The target was a DUF3293 domain-containing protein from Pseudomonadota.

Target sequence: MQPAFTGGAKEIALQFDSAIDPDTLRAYEETHYRVLGDAPTTLRIGQANPDLAKLHRCFGVDCSAFVTAENPFSTLTGATANSVRQATLAEQLGRMGLRFIEGIGEHPSGTWPGELSFLVPGITLSDAKQLGIQHRQNAIVWCGSDTVPQLILLR

Starting minibinder sequence: NYEKQKKGTKSMKKALMAKLKELGLDVDMDKIESAIQALLDGFLDDGMSMDDVLLEIVAILKEEAGDSFPADNRLDFLDAWDKAFDEFDAAQ

Computed backbone of the complex, before any changes:
Amino acid sequence: MQPAFTGGAKEIALQFDSAIDPDTLRAYEETHYRVLGDAPTTLRIGQANPDLAKLHRCFGVDCSAFVTAENPFSTLTGATANSVRQATLAEQLGRMGLRFIEGIGEHPSGTWPGELSFLVPGITLSDAKQLGIQHRQNAIVWCGSDTVPQLILLR
Amino acid sequence: NYEKQKKGTKSMKKALMAKLKELGLDVDMDKIESAIQALLDGFLDDGMSMDDVLLEIVAILKEEAGDSFPADNRLDFLDAWDKAFDEFDAAQ
């Protein structure tokens, strides 16, 4: 029996009546949340990630969030408007004194364009949720000390 | 046609200026409106893309408004831009 996976499923089950379309939620769970840079790794909802644990240790943190400003509420948005939204998020992270690593969320079906994103080591869950809400996002990906990425629904 | 696009850009400018006044930016609104008009004229007459118009508007607002154009105002403006462009595009 593998009880360690229940955290992500619990969050999704608690929001069955959310405003977020069920197919969109399934797509989020299936998405590969790719952390780019010198030591790349792919985050998967509900799967402990040893490479992420190493990344946390290198940054001296025990948590992180994977966030984006692109495509508010999962509405496909033009590349230029998305770039302005992402630049705004990057400016905010900088003003908060947070480091971040480039990322991209990609669905394995290839039917959705990738979403440029940031992995933000050391951000608090509260701040990550607030940034996601401010940027019109349906969800963020939270990684606590167990390094199991979980989907946090914001609506 | 040109006349339809010209009418659409006029409506678009009106919507964007209404949003900017609502946001209460610390800028010379006549200067901003003239700049937006010049950019939309570039779209109409000189082959400027609407993407370039958006980038230039954001750059002008960041320079002129400074600290009065923080993230919340920028995101609210981008929402207004998306709506105004969708209405412009649908009317063509």
């Amino acid at each position: 029996m593998q009880p360690a996976f229940t955290g992500g499923a619990k969050e999704i089950a608690l929001q069955f009546d959310s405003a977020i379309d069920p197919d969109t939620l399934r797509a989020y769970e299936e998405t590969h949340y790719r952390v780019l840079g010198d030591a790349p790794t792919t985050l998967r909802i509900g799967q402990a990630n040893p490479d992420l644990a190493k990344l946390h240790r290198c940054f001296g943190v025990d948590c992180s969030a994977f966030v984006t400003a692109e495509n508010p509420f999962s509405t496909l948005t033009g590349a230029t408007a998305n770039s302005v939204r992402q630049a705004t998020l990057a400016e905010q992270l900088g003003r908060m004194g947070l480091r971040f690593i480039e990322g991209i969320g990609e669905h394995p079906s290839g039917t959705w364009p990738g979403e440029l994103s940031f992995l933000v080591p050391g951000i608090t869950l509260s701040d990550a949720k607030q940034l996601g809400i401010q940027h019109r996002q349906n969800a963020i990906v939270w990684c606590g000390s167990d390094t199991v990425p979980q989907l946090i629904l914001l609506r | 046609n040109y006349e339809k696009q010209k009418k659409g850009t006029k409506s678009m400018k009106k919507a964007l200026m209404a949003k900017l006044k609502e946001l209460g930016l610390d800028v010379d609104m006549d200067k901003i409106e003239s700049a937006i008009q010049a950019l939309l004229d570039g779209f109409l007459d000189d082959g400027m893309s609407m993407d370039d118009v958006l980038l230039e508007i954001v750059a002008i607002l960041k320079e002129e408004a400074g600290d009065s154009f923080p993230a919340d105002n920028r995101l609210d403006f981008l929402d207004a831009w998306d709506k105004a462009f969708d209405e412009f595009d649908a009317a063509q």

All structures and effects on binding described here were computed, not measured.

## Mutant 1: Lys62 to Leu

Changing Lys62 to Leu in helix 3 of the binder greatly decreased predicted affinity. The lysine had formed a salt bridge with the target's Glu91, whereas the uncharged leucine found no lasting partner. Losing that charge pair probably contributed to the drop. The starting design remained the baseline, the best design so far and the one on which the next mutant was built.

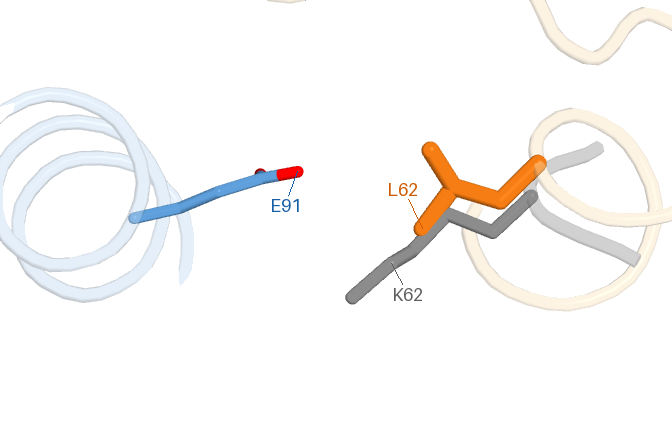
Binder Lys62 to Leu beside target Glu91, with the old side chain in gray, the new one in orange and the target residue in blue. In every panel, a dashed line is a polar contact in that particular model; some don't hold up in repeat predictions, and the text doesn't count them.

## Mutant 2: Lys83 to Ala

Lys83 to Ala, in binder helix 4, was predicted to improve binding. Neither side chain made a persistent contact with the target, so the contacts did not explain the gain. This mutant became the baseline, and Ala83 was carried forward.

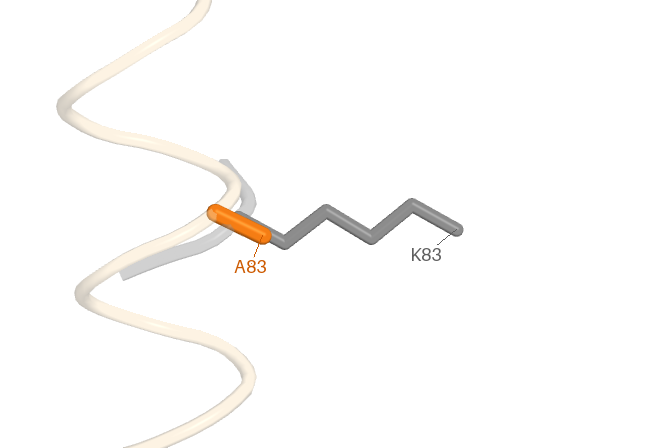
Binder Lys83 to Ala, with no target residue near enough to be drawn.

## Mutant 3: Asp72 to Asn

The predicted effect of Asp72 to Asn, in binder helix 4, was negative. Asparagine kept the hydrogen bond to target Gln134 and also rested against that residue, so no lost contact accounted for the result. Because the two side chains are similar in shape, the aspartate's negative charge may have mattered. Asp72 stayed.

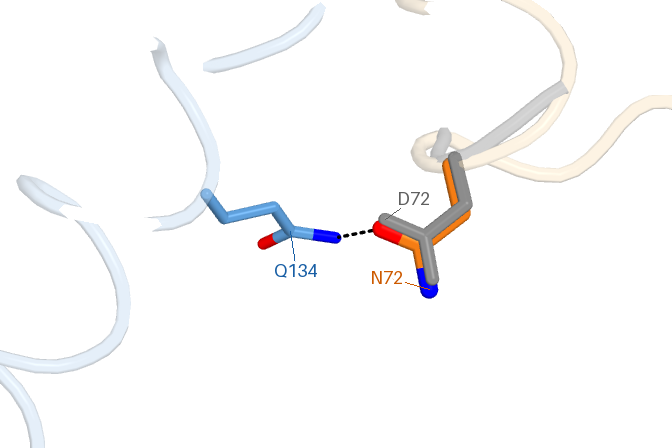
Binder Asp72 to Asn next to target Gln134.

## Mutant 4: Val58 to Glu, Arg74 to His, Leu75 to Phe

Together, Val58 to Glu in binder helix 3 and Arg74 to His and Leu75 to Phe in helix 4 were predicted to impair binding severely. In the baseline, Val58 lay against target Val84, Arg74 engaged target Thr88 and Glu91, and Leu75 leaned on target Gln134 and His135. The mutant could not be placed reliably on the target, leaving its contacts unknown. This comparison could not assign blame to any one mutation, and all three were dropped.

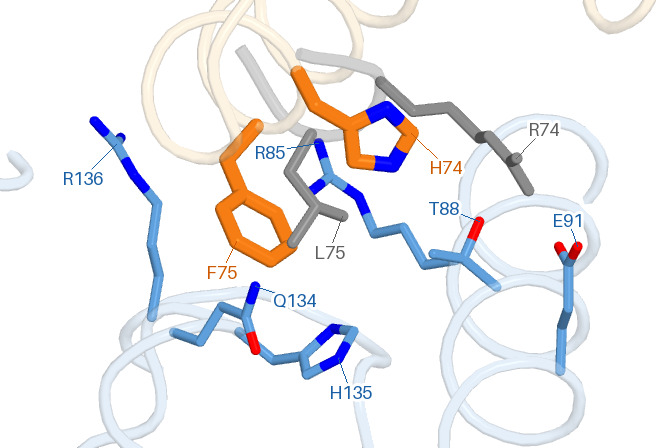
Binder Leu75 to Phe and Arg74 to His among target Arg85, Thr88, Glu91, Gln134, His135 and Arg136.

## Mutant 5: Arg74 to Lys

With Arg74 to Lys in binder helix 4, predicted affinity decreased. Arginine had hydrogen-bonded to target Thr88, packed against it and formed a salt bridge with target Glu91. Lysine retained only the hydrogen bond. Preserving the positive charge was apparently not enough, perhaps because lysine's small amine tip could not reproduce the fit of arginine's broad, flat end. The baseline was unchanged.

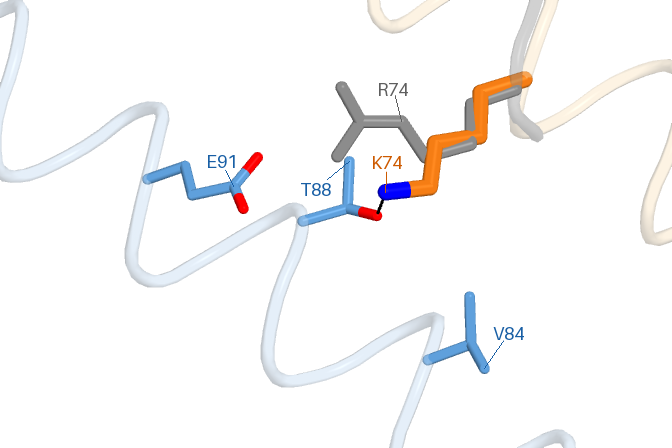
Binder Arg74 to Lys with target Val84, Thr88 and Glu91.

## Mutant 6: Leu78 to Ala

Leu78 to Ala, also in binder helix 4, had a strongly negative predicted effect. Leucine had nestled against target Val84 and Arg85, and with alanine no trustworthy arrangement of the complex emerged. Cutting the side chain back to a methyl group probably removed nonpolar bulk that helped seat the helix. Leu78 was retained.

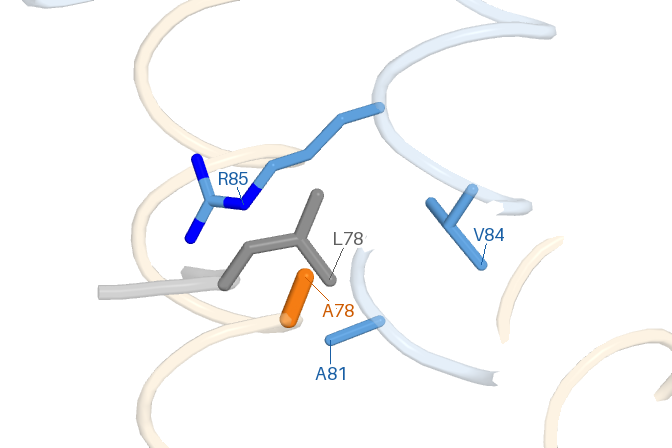
Binder Leu78 to Ala facing target Ala81, Val84 and Arg85.

## Mutant 7: Arg74 to His

On its own, the binder mutation Arg74 to His was predicted to diminish binding sharply. The arginine had reached target Thr88 and Glu91, but the mutant complex was too uncertain for its contacts to be read. Histidine's shorter, rigid side chain may have fitted poorly beside Thr88. This rejected mutation could have been enough to cause the drop in mutant 4, though that did not show the other two to be harmless.

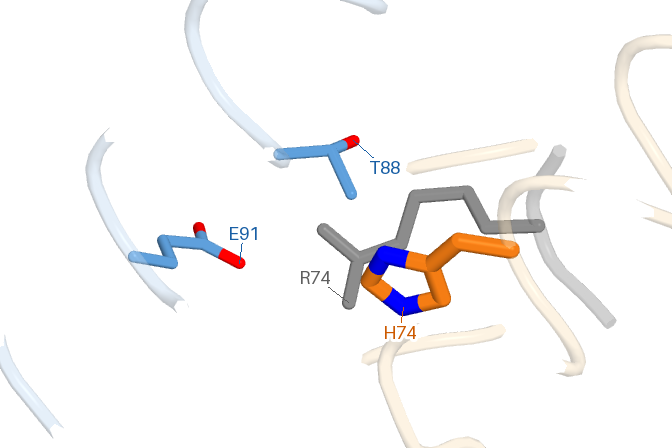
Binder Arg74 to His near target Thr88 and Glu91.

## Mutant 8: Asp51 to Tyr, Ala71 to Asn, Leu78 to Glu

Combining Asp51 to Tyr in binder helix 3 with Ala71 to Asn and Leu78 to Glu in helix 4 greatly decreased predicted affinity. Previously, Asp51 had touched and hydrogen-bonded to target Thr80, Ala71 had met target Gln92, and Leu78 had covered target Val84 and Arg85.

The mutant docked differently. Its Tyr51 lay against target Cys58, Phe59 and Arg99, with a hydrogen bond between its backbone and that of Cys58. Its Asn71 had no regular partner, and its Glu78 sat near target Asp38, where the like charges would be expected to repel. New contacts thus did not guarantee a better design. The individual effects could not be separated, and none of the mutations was kept.

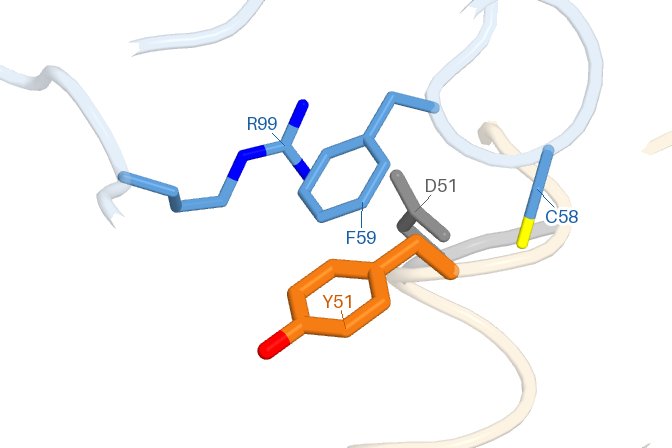
Binder Asp51 to Tyr with target Cys58, Phe59 and Arg99, the old binder being overlaid on the new placement.

## Mutant 9: Lys19 to Ile, Pro70 to Ser, Arg74 to Gln

Lys19 to Ile in binder helix 1, Pro70 to Ser in the loop before helix 4, and Arg74 to Gln were jointly predicted to boost binding. Positions 19 and 70 had no sustained contact with the target before or after. Glutamine gave up the salt bridge to target Glu91 but, unlike lysine, preserved both the hydrogen bond and the packing with target Thr88. Binder Leu75 also gained a contact with Thr88.

This suggested that a close fit around the threonine mattered more than a charge at position 74, although any of the three mutations could have supplied the gain. All three joined Ala83 in the new baseline.

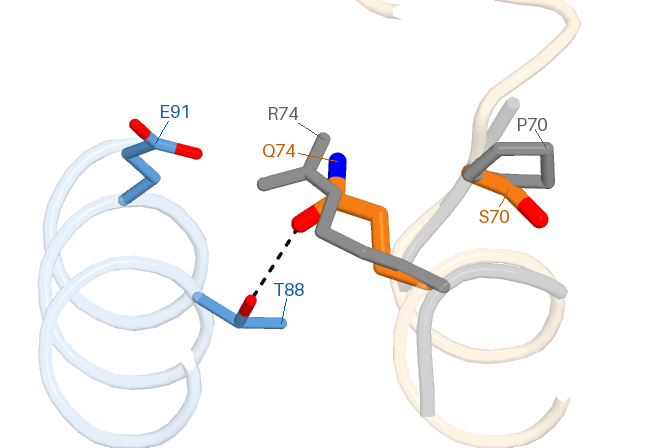
Binder Arg74 to Gln and Pro70 to Ser with target Thr88 and Glu91.

## Mutant 10: Leu78 to Ala

Repeated on the new baseline, Leu78 to Ala was again predicted to impair binding severely. This time the contacts could be read: alanine still touched target Arg85 but no longer reached target Val84. Binder Leu75 picked up a contact with Arg85, which evidently did not compensate. The result pointed to hydrophobic packing on Val84 as an important job of Leu78, which stayed in place.

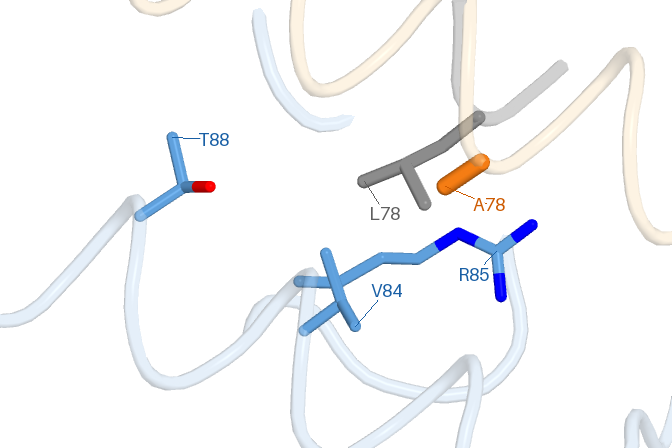
Binder Leu78 to Ala beside target Val84, Arg85 and Thr88.

## Mutant 11: Gln74 to Met, Leu78 to Tyr, Asp79 to His

The predicted effect of Gln74 to Met, Leu78 to Tyr and Asp79 to His, all in binder helix 4, was strongly negative. No dependable complex was obtained, so only the old contacts offered clues. Methionine lacked the amide that had hydrogen-bonded to target Thr88, tyrosine was bulkier than the leucine on target Val84 and Arg85, and histidine removed the negative charge paired with target Arg85 and Arg136. Any of these could have hurt, and the set was discarded.

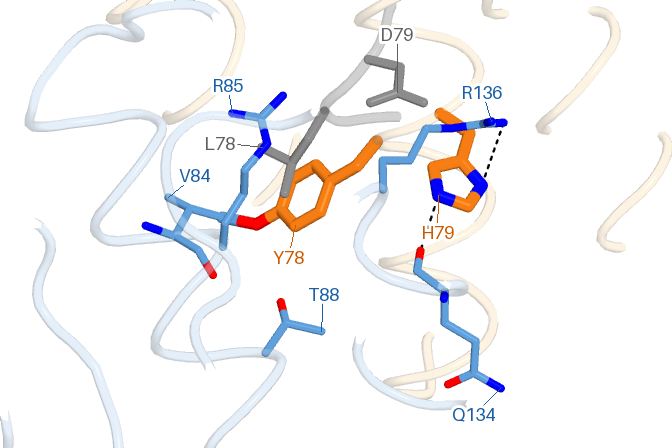
Binder Leu78 to Tyr and Asp79 to His among target Val84, Arg85, Thr88, Gln134 and Arg136.

## Mutant 12: Asp76 to Glu

Asp76 to Glu, in binder helix 4, left predicted affinity essentially unchanged. Both acids formed a salt bridge with target Arg136, whose long, flexible side chain could presumably accommodate the extra methylene group. The baseline kept Asp76.

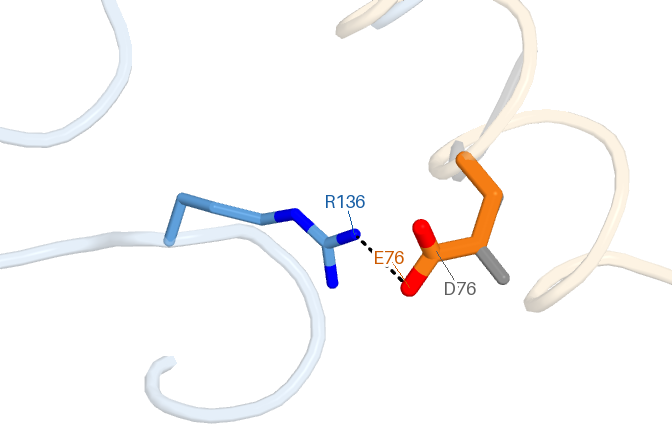
Binder Asp76 to Glu opposite target Arg136.

## Mutant 13: Lys62 to Val

Lys62 to Val, in binder helix 3, was predicted to diminish binding. Like leucine earlier, valine lost the salt bridge to target Glu91 and made no stable contact in its place. Two nonpolar replacements on different baselines now supported the value of this charge pair, and Lys62 remained.

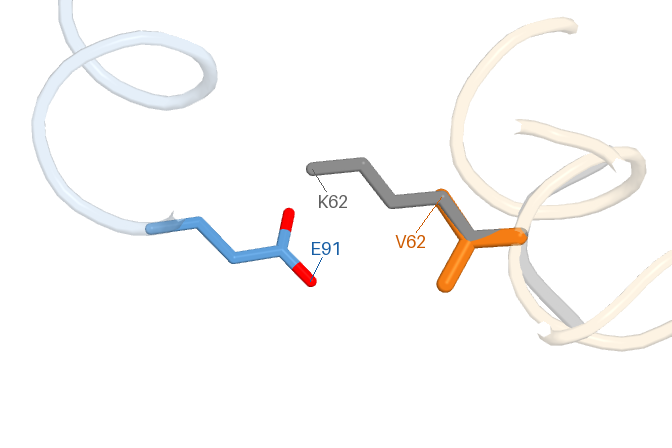
Binder Lys62 to Val beside target Glu91.

## Mutant 14: Met17 to Ile

For Met17 to Ile in binder helix 1, the predicted effect was neutral. One hydrophobic residue replaced another, and neither consistently touched the target, which fitted the lack of change. The mutation was not adopted.

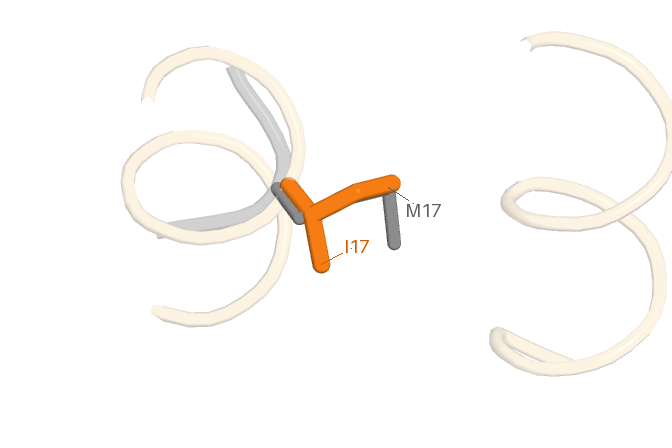
Binder Met17 to Ile, with no target residue close enough to show.

## Mutant 15: Leu54 to Phe

With Leu54 to Phe in binder helix 3, predicted affinity decreased steeply. Both side chains packed against target Thr80, Ala81 and Val84, so the contact partners alone did not explain the loss. Possibly the larger, flat ring fitted these small residues less well or pushed neighboring contacts out of alignment. Leu54 was kept.

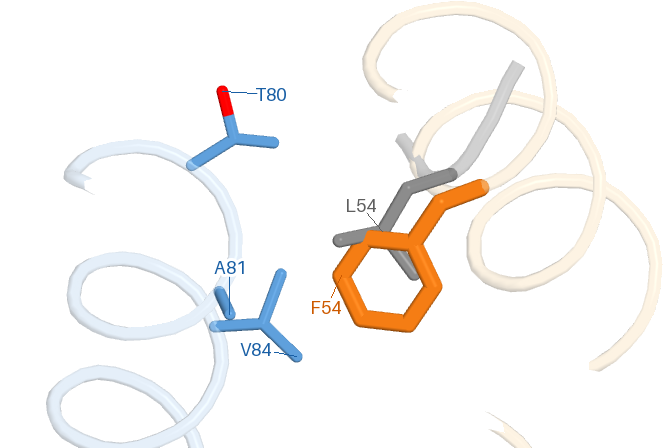
Binder Leu54 to Phe against target Thr80, Ala81 and Val84.

## Mutant 16: Glu33 to Asp

Glu33 to Asp, in binder helix 2, was predicted to leave binding about the same. The mutation shortened the side chain while preserving its charge, at a position where neither acid had a lasting partner on the target. The baseline retained Glu33.

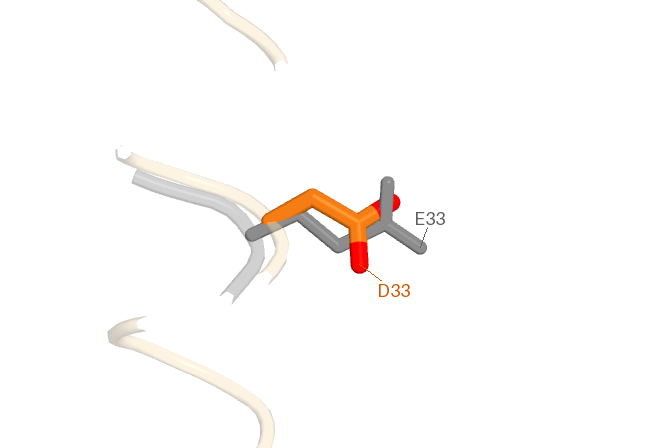
Binder Glu33 to Asp, with no target residue within drawing range.

## Mutant 17: Leu54 to Met, Asp67 to Glu, Leu78 to Gln

Leu54 to Met in binder helix 3, Asp67 to Glu in the following loop and Leu78 to Gln in helix 4 were together predicted to impair binding greatly. Both leucines had gripped the patch around target Val84, while Asp67 had formed a salt bridge with target Arg95. The mutant's position on the target was too uncertain to interpret. A polar residue at binder position 78 was a plausible cause, given the earlier alanine results, but its effect was not isolated. None of the three was carried forward.

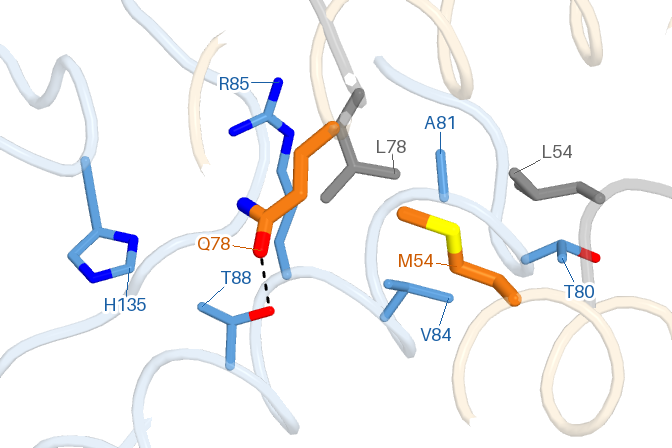
Binder Leu78 to Gln and Leu54 to Met among target Thr80, Ala81, Val84, Arg85, Thr88 and His135.

## The final design

The best design overall was mutant 9, which differed from the start by Lys19 to Ile, Pro70 to Ser, Arg74 to Gln and Lys83 to Ala. Its predicted affinity was far higher than that of the starting design, and its interface was modelled with confidence.

Final sequence: NYEKQKKGTKSMKKALMAILKELGLDVDMDKIESAIQALLDGFLDDGMSMDDVLLEIVAILKEEAGDSFSADNQLDFLDAWDAAFDEFDAAQ

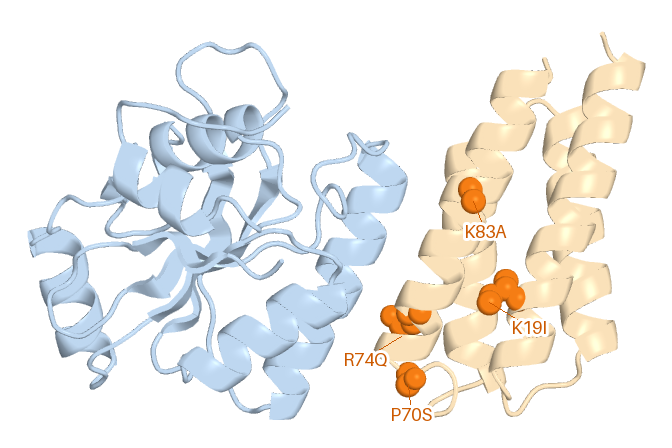
The whole final complex, with the target in pale blue, the binder in pale orange and the side chains that differ from the start as orange spheres.

## What this target wants from a binder

The predictions favored a binder that laid helices 3 and 4 against the target helix spanning Thr80 to Arg95. Binder Leu54, Val58 and Leu78 formed a hydrophobic cluster around target Val84, flanked by binder Asp51 and Leu55 on target Thr80 and binder Leu75 on target Thr88, Gln134 and His135. Leucine was preferred at positions 54 and 78. Binder position 74 appeared to need a polar side chain that both hydrogen-bonded to and packed against target Thr88, as glutamine and arginine did.

Around this core, the predictions favored complementary charges: binder Lys62 for target Glu91, and either acid at binder position 76 for target Arg136. Aspartate was preferred to asparagine at binder position 72, beside target Gln134. Binder Asp67, Asp79 and Asp82 also paired with target arginines, though none was tested alone.

The predictions argued against shrinking the binder's Leu78 to alanine, enlarging Leu54 to phenylalanine, making position 62 nonpolar, or placing histidine or lysine at position 74. They favored preserving the leucine packing, the fit at target Thr88 and the surrounding charge pairs, while leaving room for gains at binder positions outside direct contact, such as 83.